# Mutating a minibinder against a DUF47 protein

The surface covered by the binder was a helical face of a DUF47 domain-containing protein from Coriobacteriia, rich in acidic side chains, with some basic and nonpolar ones among them. The 75-residue minibinder lay against it mainly through its third and fourth helices.

Target sequence: MLGKPKEDVFYTMFREFGDKIVETAEEYAVIMEGYPETAARIPQMKVYERECDEKVQHIMKELYASFVTPFEREDISDLALRLDDIVDGMNSVAERLDLFNVDDTRKEAMQLAELTLRACKTVQEMLSILSDYKKDPTVMEKAIAVGHVEDEGDLIYHNALSRLFRDEMPGRHTVAWLRIFDRMETVLDSCDDAAGVVRSVVMKNA

Starting binder: MRRSRRDEEEIFELFRELLSGDFSEKDIERFFRRLFRTKDAVRLFSKLLQEFIPSGELFFEFRRVYKEVRREARR

This is the structural model for those sequences.
């Protein structure tokens, strides 16, 4: 790569993590939009989850080897774990479609998957400028925006549950979708958790 | 209040003991079940990983069991 002075390695690792999170969320949205026809794509989610575990391991190894870090070491490791929760959650949702032998889809699942992709893109943008957190208010603005996407998801999730329990479907269908929707809402919570670490980092340096 | 420090010290000692001997997946599961009873379990685990990073395939086994127990910890 043509080089300017390189940023601290932790910022590079977080940018690459954010890129992978969006790549995962794009696949997740494709799966949810076309399920059950997209069922064959589900194993790819595990590949992304393994790759993100490797990114966590890399970050932790670098922390162990580093005497000086760009922000608090506990925040770096916390952020890495929160980012991995996002990908782990998306993989868990996709795995549950197969595990529970779901053969339909619900419109709220498509809506939540699109919101998750939007949240992940906002997380990616936040991470891409994280090195400027002391001086660029855009870092905080993106971190707050993730929370707004999660708030929107909460409303869709509540509507999803309300409609699910009004539908006259077999109990096993209701239980399966309840568990899937719960996981989808947790993915959005994980996005906000990661953003919350960044908001805390910015606030500590205000 | 020192309750969270006492939990932290207990969890660190349990992890240290786990890594110092022969352990099974069941031992790892028991550790994470104890961890997820604590407040701020994810942050506490992030502290553990800074001091006691398993390497290679062992790291992935710890992470797999961590994720399984975390998913089972109901809201």
């Amino acid at each position: 790569m043509l080089g300017k002075p390189k940023e601290d390695v932790f910022y590079t690792m977080f940018r690459e993590f954010g890129d992978k999170i969006v790549e995962t969320a794009e696949e997740y949205a494709v799966i949810m939009e076309g399920y059950p026809e997209t069922a064959a794509r589900i194993p790819q989610m595990k590949v992304y989850e393994r790759e993100c575990d490797e990114k966590v391991q890399h970050i932790m190894k670098e922390l162990y080897a580093s005497f000086v870090t760009p922000f608090e070491r506990e925040d770096i490791s916390d952020l890495a774990l929160r980012l991995d929760d996002i990908v782990d959650g998306m993989n868990s949702v996709a795995e549950r479609l197969d595990l529970f032998n779901v053969d339909d889809t619900r419109k709220e699942a498509m809506q939540l998957a699109e919101l998750t992709l939007r949240a992940c893109k906002t997380v990616q943008e936040m991470l891409s400028i994280l090195s400027d957190y002391k001086k660029d208010p855009t870092v905080m603005e993106k971190a707050i925006a993730v929370g707004h996407v999660e708030d929107e998801g909460d409303l869709i999730y509540h509507n999803a549950l309300s409609r699910l329990f009004r539908d006259e479907m077999p109990g096993r269908h209701t239980v399966a979708w309840l568990r899937i929707f719960d996981r989808m809402e947790t993915v959005l919570d994980s996005c906000d958790d990661a953003a919350g670490v960044v908001r805390s980092v910015v606030m500590k340096n205000a | 209040m020192r309750r969270s420090r006492r939990d932290e010290e207990e969890i660190f000692e349990l992890f240290r003991e786990l890594l110092s001997g022969d352990f099974s997946e069941k031992d790892i599961e028991r550790f994470f079940r104890r961890l997820f009873r604590t407040k701020d379990a994810v942050r506490l685990f992030s502290k553990l990983l800074q001091e006691f990073i398993p390497s290679g395939e062992l790291f992935f086994e710890f992470r797999r069991v961590y994720k399984e127990v975390r998913r089972e910890a109901r809201r």

Nothing was measured in the lab: the structures were predicted and every outcome was computed. Each candidate was built from, and compared with, the best design so far, called the reference. Mutations always refer to the binder.

## 1. F60I/R71K

F60I/R71K was predicted to loosen the binder's grip greatly. On helix 4, F60 had rested against the target's D53 and E54, while R71 had paired with target D88 and hydrogen-bonded to the backbone of R183. Isoleucine gives up the flat ring, and lysine keeps the charge but offers fewer hydrogen bonds. The candidate could not be placed reliably, and neither mutation could be singled out.

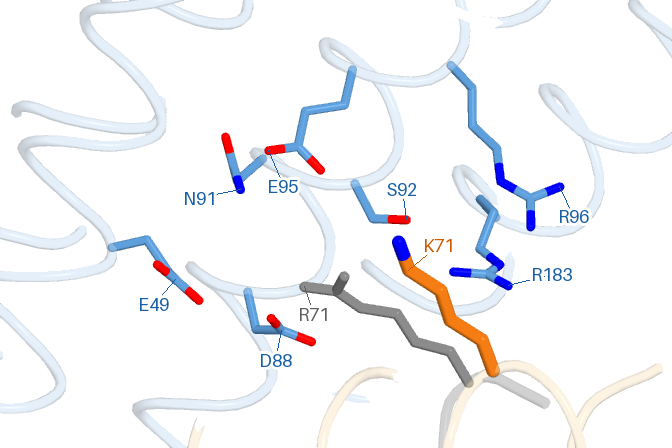
R71K laid onto the earlier pose near target E49, D88 and R183, with the old side chain gray, the new one orange and target residues blue. Here and below, any dashes link polar atoms that lie close in one sampled model; only those that persist from model to model count as bonds in the text.

## 2. L49S

Given L49S, the candidate was expected to fall far short of the reference in binding. L49, on helix 3, had lain against the target's M60, and without it no convincing complex emerged. A small, polar serine probably left that methionine without a hydrophobic partner.

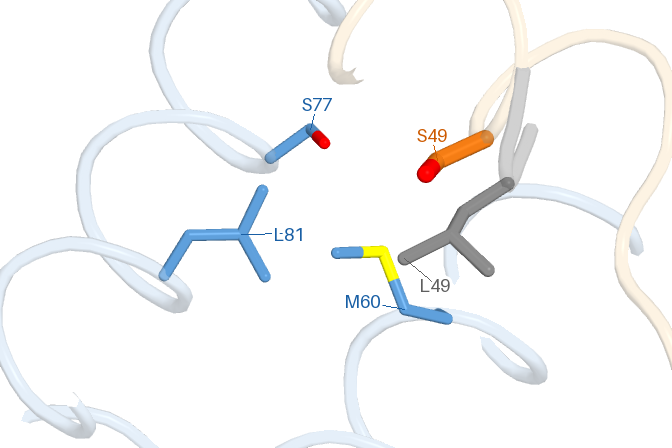
L49S with target M60, S77 and L81.

## 3. F60Y

I read F60Y as a non-event for predicted binding, and it was not kept. The ring moved from the target's D53 and E54 to Q57. Binder F59 lost touch with target V56, and binder R71 lost its hydrogen bond to the target backbone at R183. Apparently none of the lost contacts was essential.

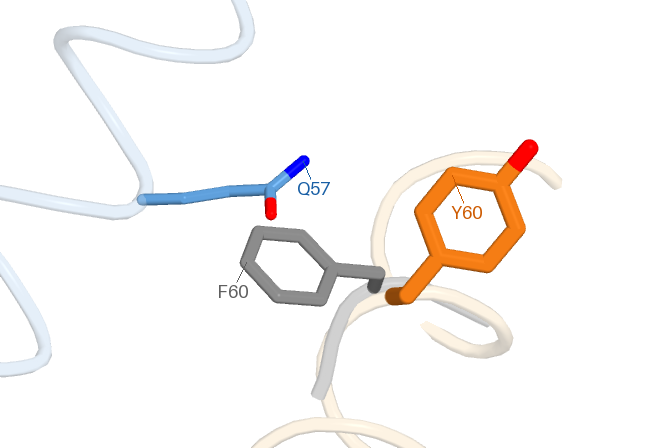
F60Y beside target Q57, with the old binder laid onto the new pose.

## 4. E51R/K67E

Following E51R/K67E, the modelled complex was much less stable, with no trustworthy pose. Binder E51 had only grazed the target's Y64, whereas K67, on helix 4, had formed salt bridges with target E49, D53 and D84. A glutamate facing those carboxylates should be repelled, which made K67E the likelier culprit, although it was not tested alone.

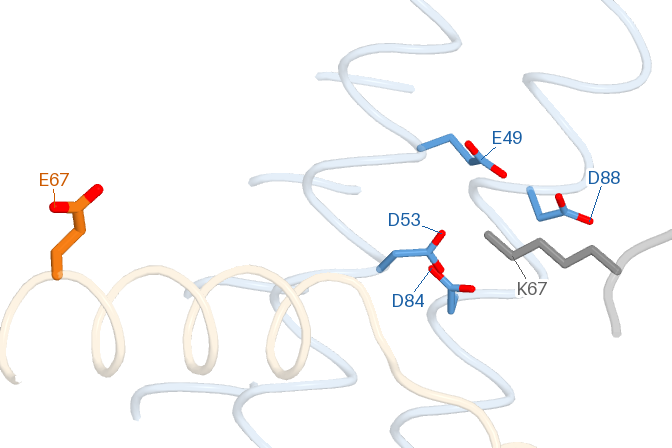
K67E laid onto the earlier pose among target E49, D53, D84 and D88.

## 5. K67N/R71Y

For K67N/R71Y, the predicted binding outlook was strongly negative. The new side chains were neutral, so neither could replace the salt bridges that K67 had made in the target's acidic cluster or that R71 had made with target D88. The binder's position became uncertain. This suggested that the patch needed positive charge, without showing which position mattered more.

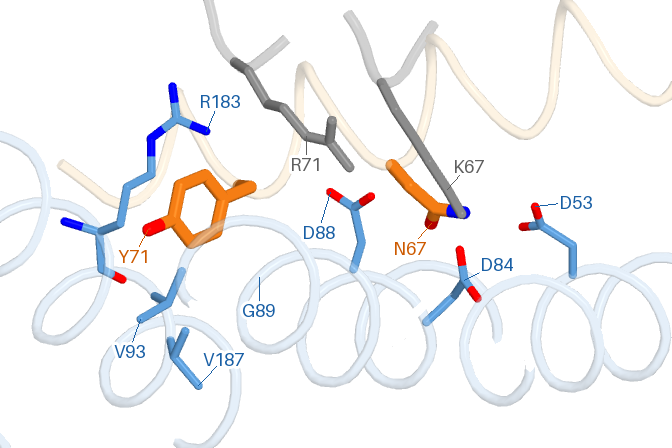
K67N/R71Y laid onto the earlier pose near target D53, D84, D88 and R183.

## 6. F45P

F45P was evaluated for its effect on binding, and the computed call was strongly unfavorable. F45 had only brushed the target's L81, so that contact hardly explained why no reliable pose remained. Proline lacks a backbone amide hydrogen, and inside helix 3 it probably distorted the segment presenting binder V42, S46 and L49.

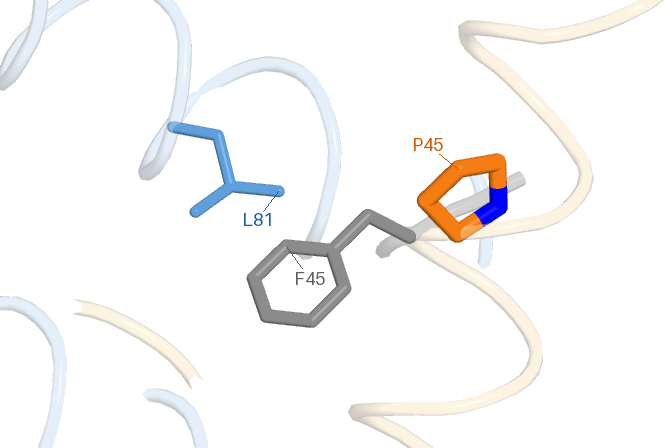
F45P next to target L81.

## 7. K47E

Altering the binder by K47E loosened its predicted grip. K47, on helix 3, had leaned against the target's E74, and the candidate could not be docked with confidence. No salt bridge had been present, but placing one carboxylate beside another plausibly introduced repulsion.

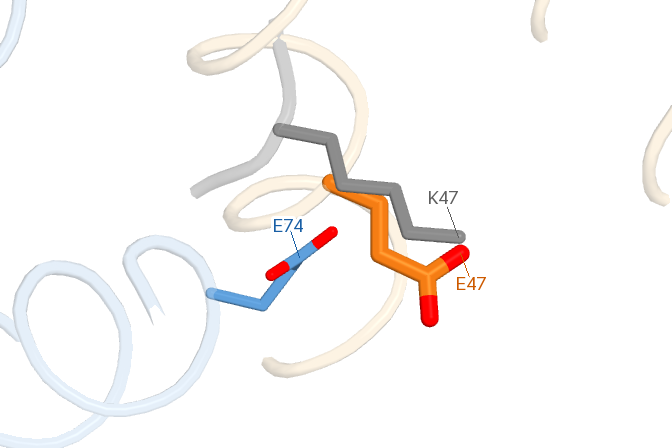
K47E next to target E74.

## 8. F59S/K67E

With F59S/K67E, the candidate was expected to bind far more weakly than the reference. Serine removed the helix 4 ring that had covered the target's V56 and Q57, and glutamate again reversed the charge facing target E49, D53 and D84. No dependable pose was found. Either mutation could have sufficed, so the cost of F59S remained unknown. The starting design was still the reference.

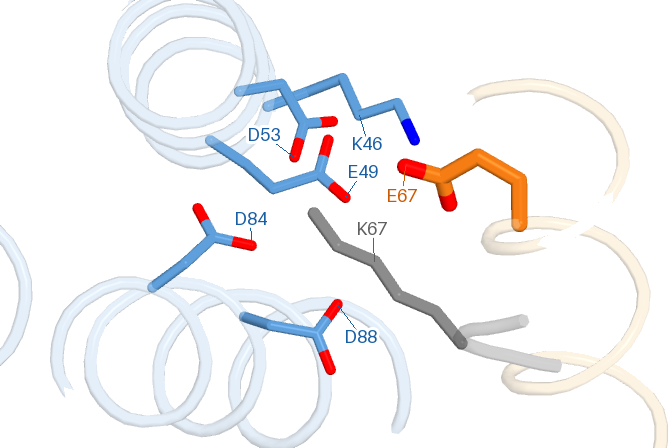
K67E laid onto the earlier pose near target K46, E49, D53, D84 and D88.

## 9. G56P/F60I

To my eye, G56P/F60I was a large gain for predicted binding, and it became the reference. G56 had scarcely reached the target's Q57, but P56 sat against target K61 and Y64. I60 met target Q57 instead of D53 and E54. Binder R71 gained a salt bridge to target E49, while binder R43 lost its contacts with target E74, D75 and D78.

Proline suits the beginning of a helix, and here it may have stiffened the start of helix 4 while adding nonpolar surface. The credit could not be divided, however. Since F60I was also in candidate 1, either R71K did the harm there or the isoleucine depended on P56.

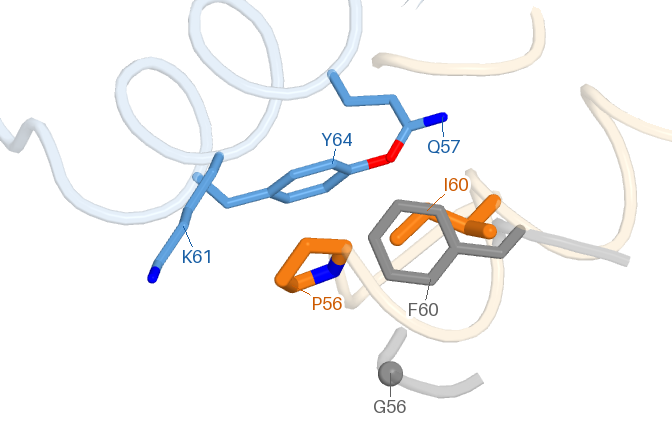
G56P/F60I with target Q57, K61 and Y64, the old binder laid onto the new pose.

## 10. R63Y

After R63Y, the complex was predicted to be more stable, and the mutation was carried forward. R63, on helix 4, had formed salt bridges with the target's D53 and D84. Tyrosine hydrogen-bonded to D53 and laid its ring against target V56, Q57 and L81. Binder F45 also settled against target L81, and binder R74 against target D85. At this border between acidic and nonpolar surface, a ring with a polar tip seemed to be worth more than a charge.

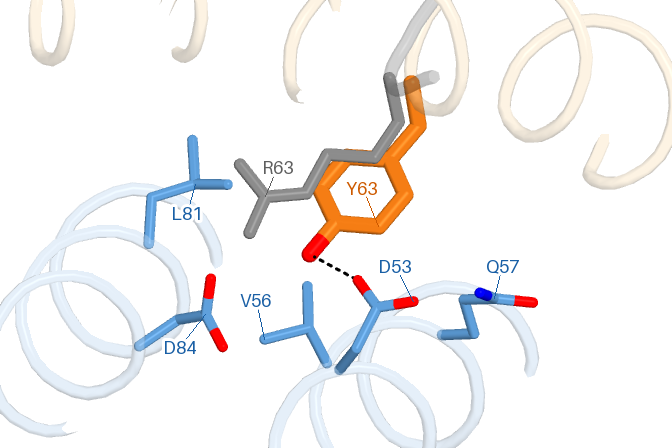
R63Y among target D53, V56, Q57, L81 and D84.

## 11. S46A

The binding outlook for S46A was computed to be neutral, so the serine stayed. On helix 3, it had hydrogen-bonded to the target's S77 and to the backbone of D78. Alanine gave up those bonds but still fitted against both residues, and binder L49 regained contact with target M60. A close fit perhaps mattered more than the hydroxyl.

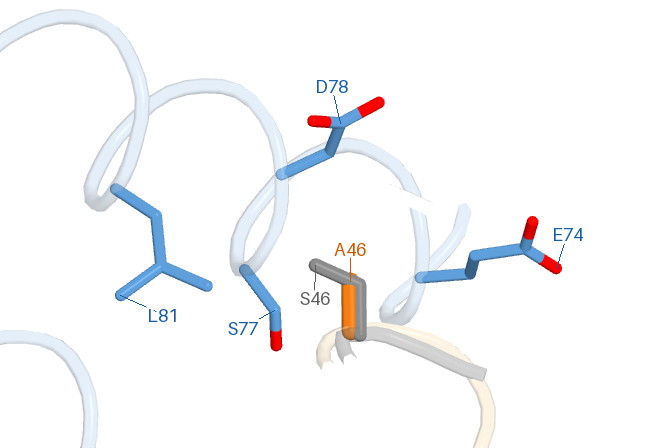
S46A with target E74, S77, D78 and L81.

## 12. R75A

When R75A was assessed, the predicted effect on binding was neutral, and it was not adopted. The binder's last residue had made only glancing contact with the target's R96, R179 and R183. Alanine removed a positive charge near these arginines and made a backbone hydrogen bond with R179, but the tail was probably too peripheral to matter.

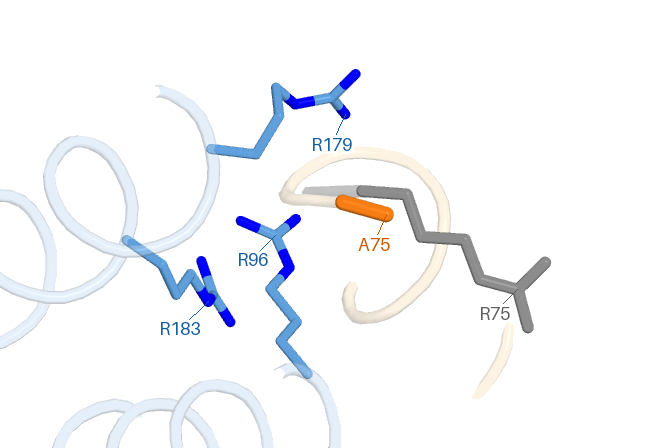
R75A near target R96, R179 and R183.

## 13. V42M

V42M slackened the binder's modelled grip considerably. V42, on helix 3, had nestled against the target's L81 and R82. Methionine kept those contacts and extended to target D85, but the salt bridge between binder D40 and target R82 disappeared. The longer side chain may have crowded a snug site, although the contacts did not fully explain so large a loss.

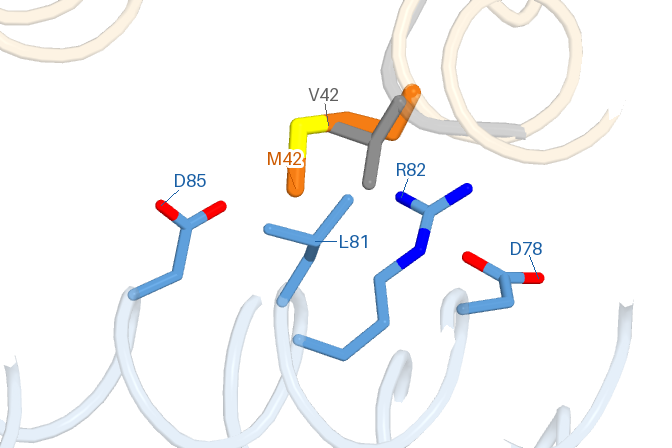
V42M with target D78, L81, R82 and D85.

## 14. Q50M/S55N

Given Q50M/S55N, the candidate was expected to surpass the reference in binding, and it took its place. On helix 3, Q50 had touched the target's R73 and E74 and hydrogen-bonded to S77. Methionine gave up that bond, kept the other contacts and reached target L63. In the loop, N55 merely skimmed target Y64, as S55 had, while binder L49 gained a backbone hydrogen bond with that tyrosine. Hydrophobic contact from M50 seemed the likelier source of the gain, but neither mutation was isolated.

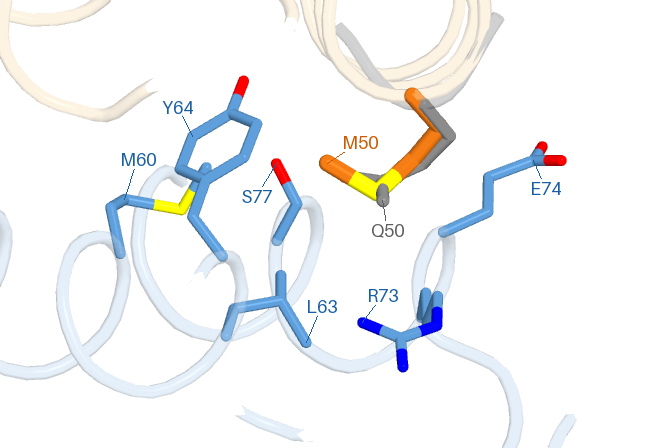
Q50M with target M60, L63, Y64, R73, E74 and S77.

## 15. F59I/Y63Q

As I see it, F59I/Y63Q was a heavy loss for predicted binding. In the reference, F59 had covered the target's Q57, M60 and Y64. Binder Y63 had spanned target V56, Q57 and L81 while hydrogen-bonding to D53 and D84. With both rings gone, no credible pose remained. The smaller replacements presumably left the middle of the interface underfilled, though their separate costs were unknown.

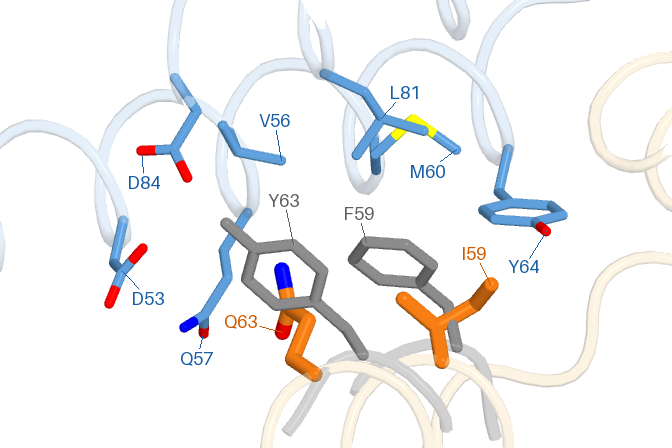
F59I/Y63Q laid onto the earlier pose near target D53, V56, Q57, M60, Y64, L81 and D84.

## 16. F59W/R64K

Following F59W/R64K, the modelled complex was less stable. Tryptophan retained the contacts with the target's Q57, M60 and Y64 and added V56, but binder L49 lost its backbone hydrogen bond with target Y64. Binder position 64 had no persistent target contact as either arginine or lysine. I suspected that the bulkier ring had nudged its neighbors, although an indirect effect of R64K could not be excluded.

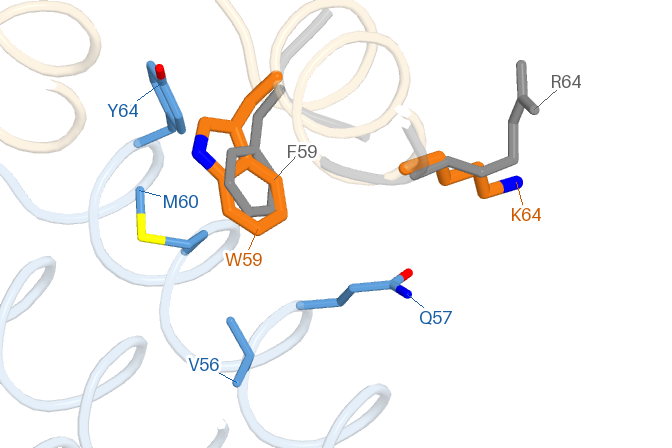
F59W/R64K with target V56, Q57, M60 and Y64.

## The final design

Candidate 14 was the best overall. It carried Q50M/S55N/G56P/F60I/R63Y, had a confidently modelled interface and was predicted to bind far better than the starting design.

Final binder: MRRSRRDEEEIFELFRELLSGDFSEKDIERFFRRLFRTKDAVRLFSKLLMEFIPNPELFIEFYRVYKEVRREARR

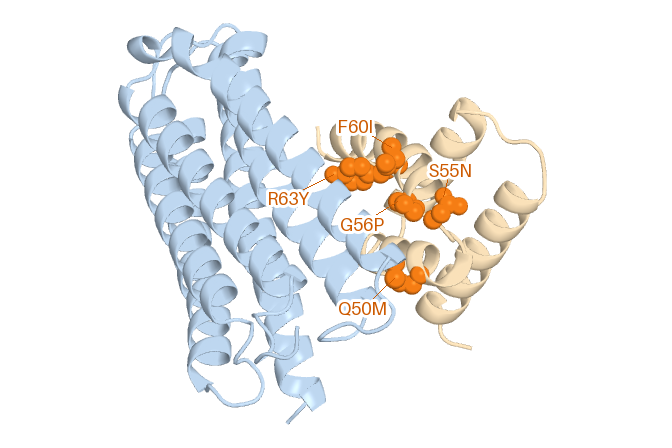
The final complex, with the target pale blue, the binder pale orange and side chains that differ from the start as orange spheres.

## What this target wants

The predictions favored a nonpolar center with matched charges around it. Over the target's V56, M60, L63, Y64 and L81, the best arrangement had leucine at binder position 49, methionine at 50, phenylalanine at 59 and tyrosine at 63, with proline at 56 opening helix 4. Of these, only positions 49 and 63 were tested alone. Compact valine was preferred to methionine at binder position 42, and either serine or alanine served at 46.

The target's acidic patch of E49, D53, D84, D85 and D88 was met by binder K67, R70, R71 and R74. Every candidate that changed K67 or R71 fared much worse in the predictions, though always with another mutation present. Binder position 60 accepted tyrosine and, alongside P56, isoleucine, while 75 mattered little.

The models argued against acidic residues at binder positions 47 and 67, proline within helix 3, a small polar residue at 49, and removing the central aromatic rings together. Extra bulk at 42, and possibly at 59, added contacts yet lowered predicted binding.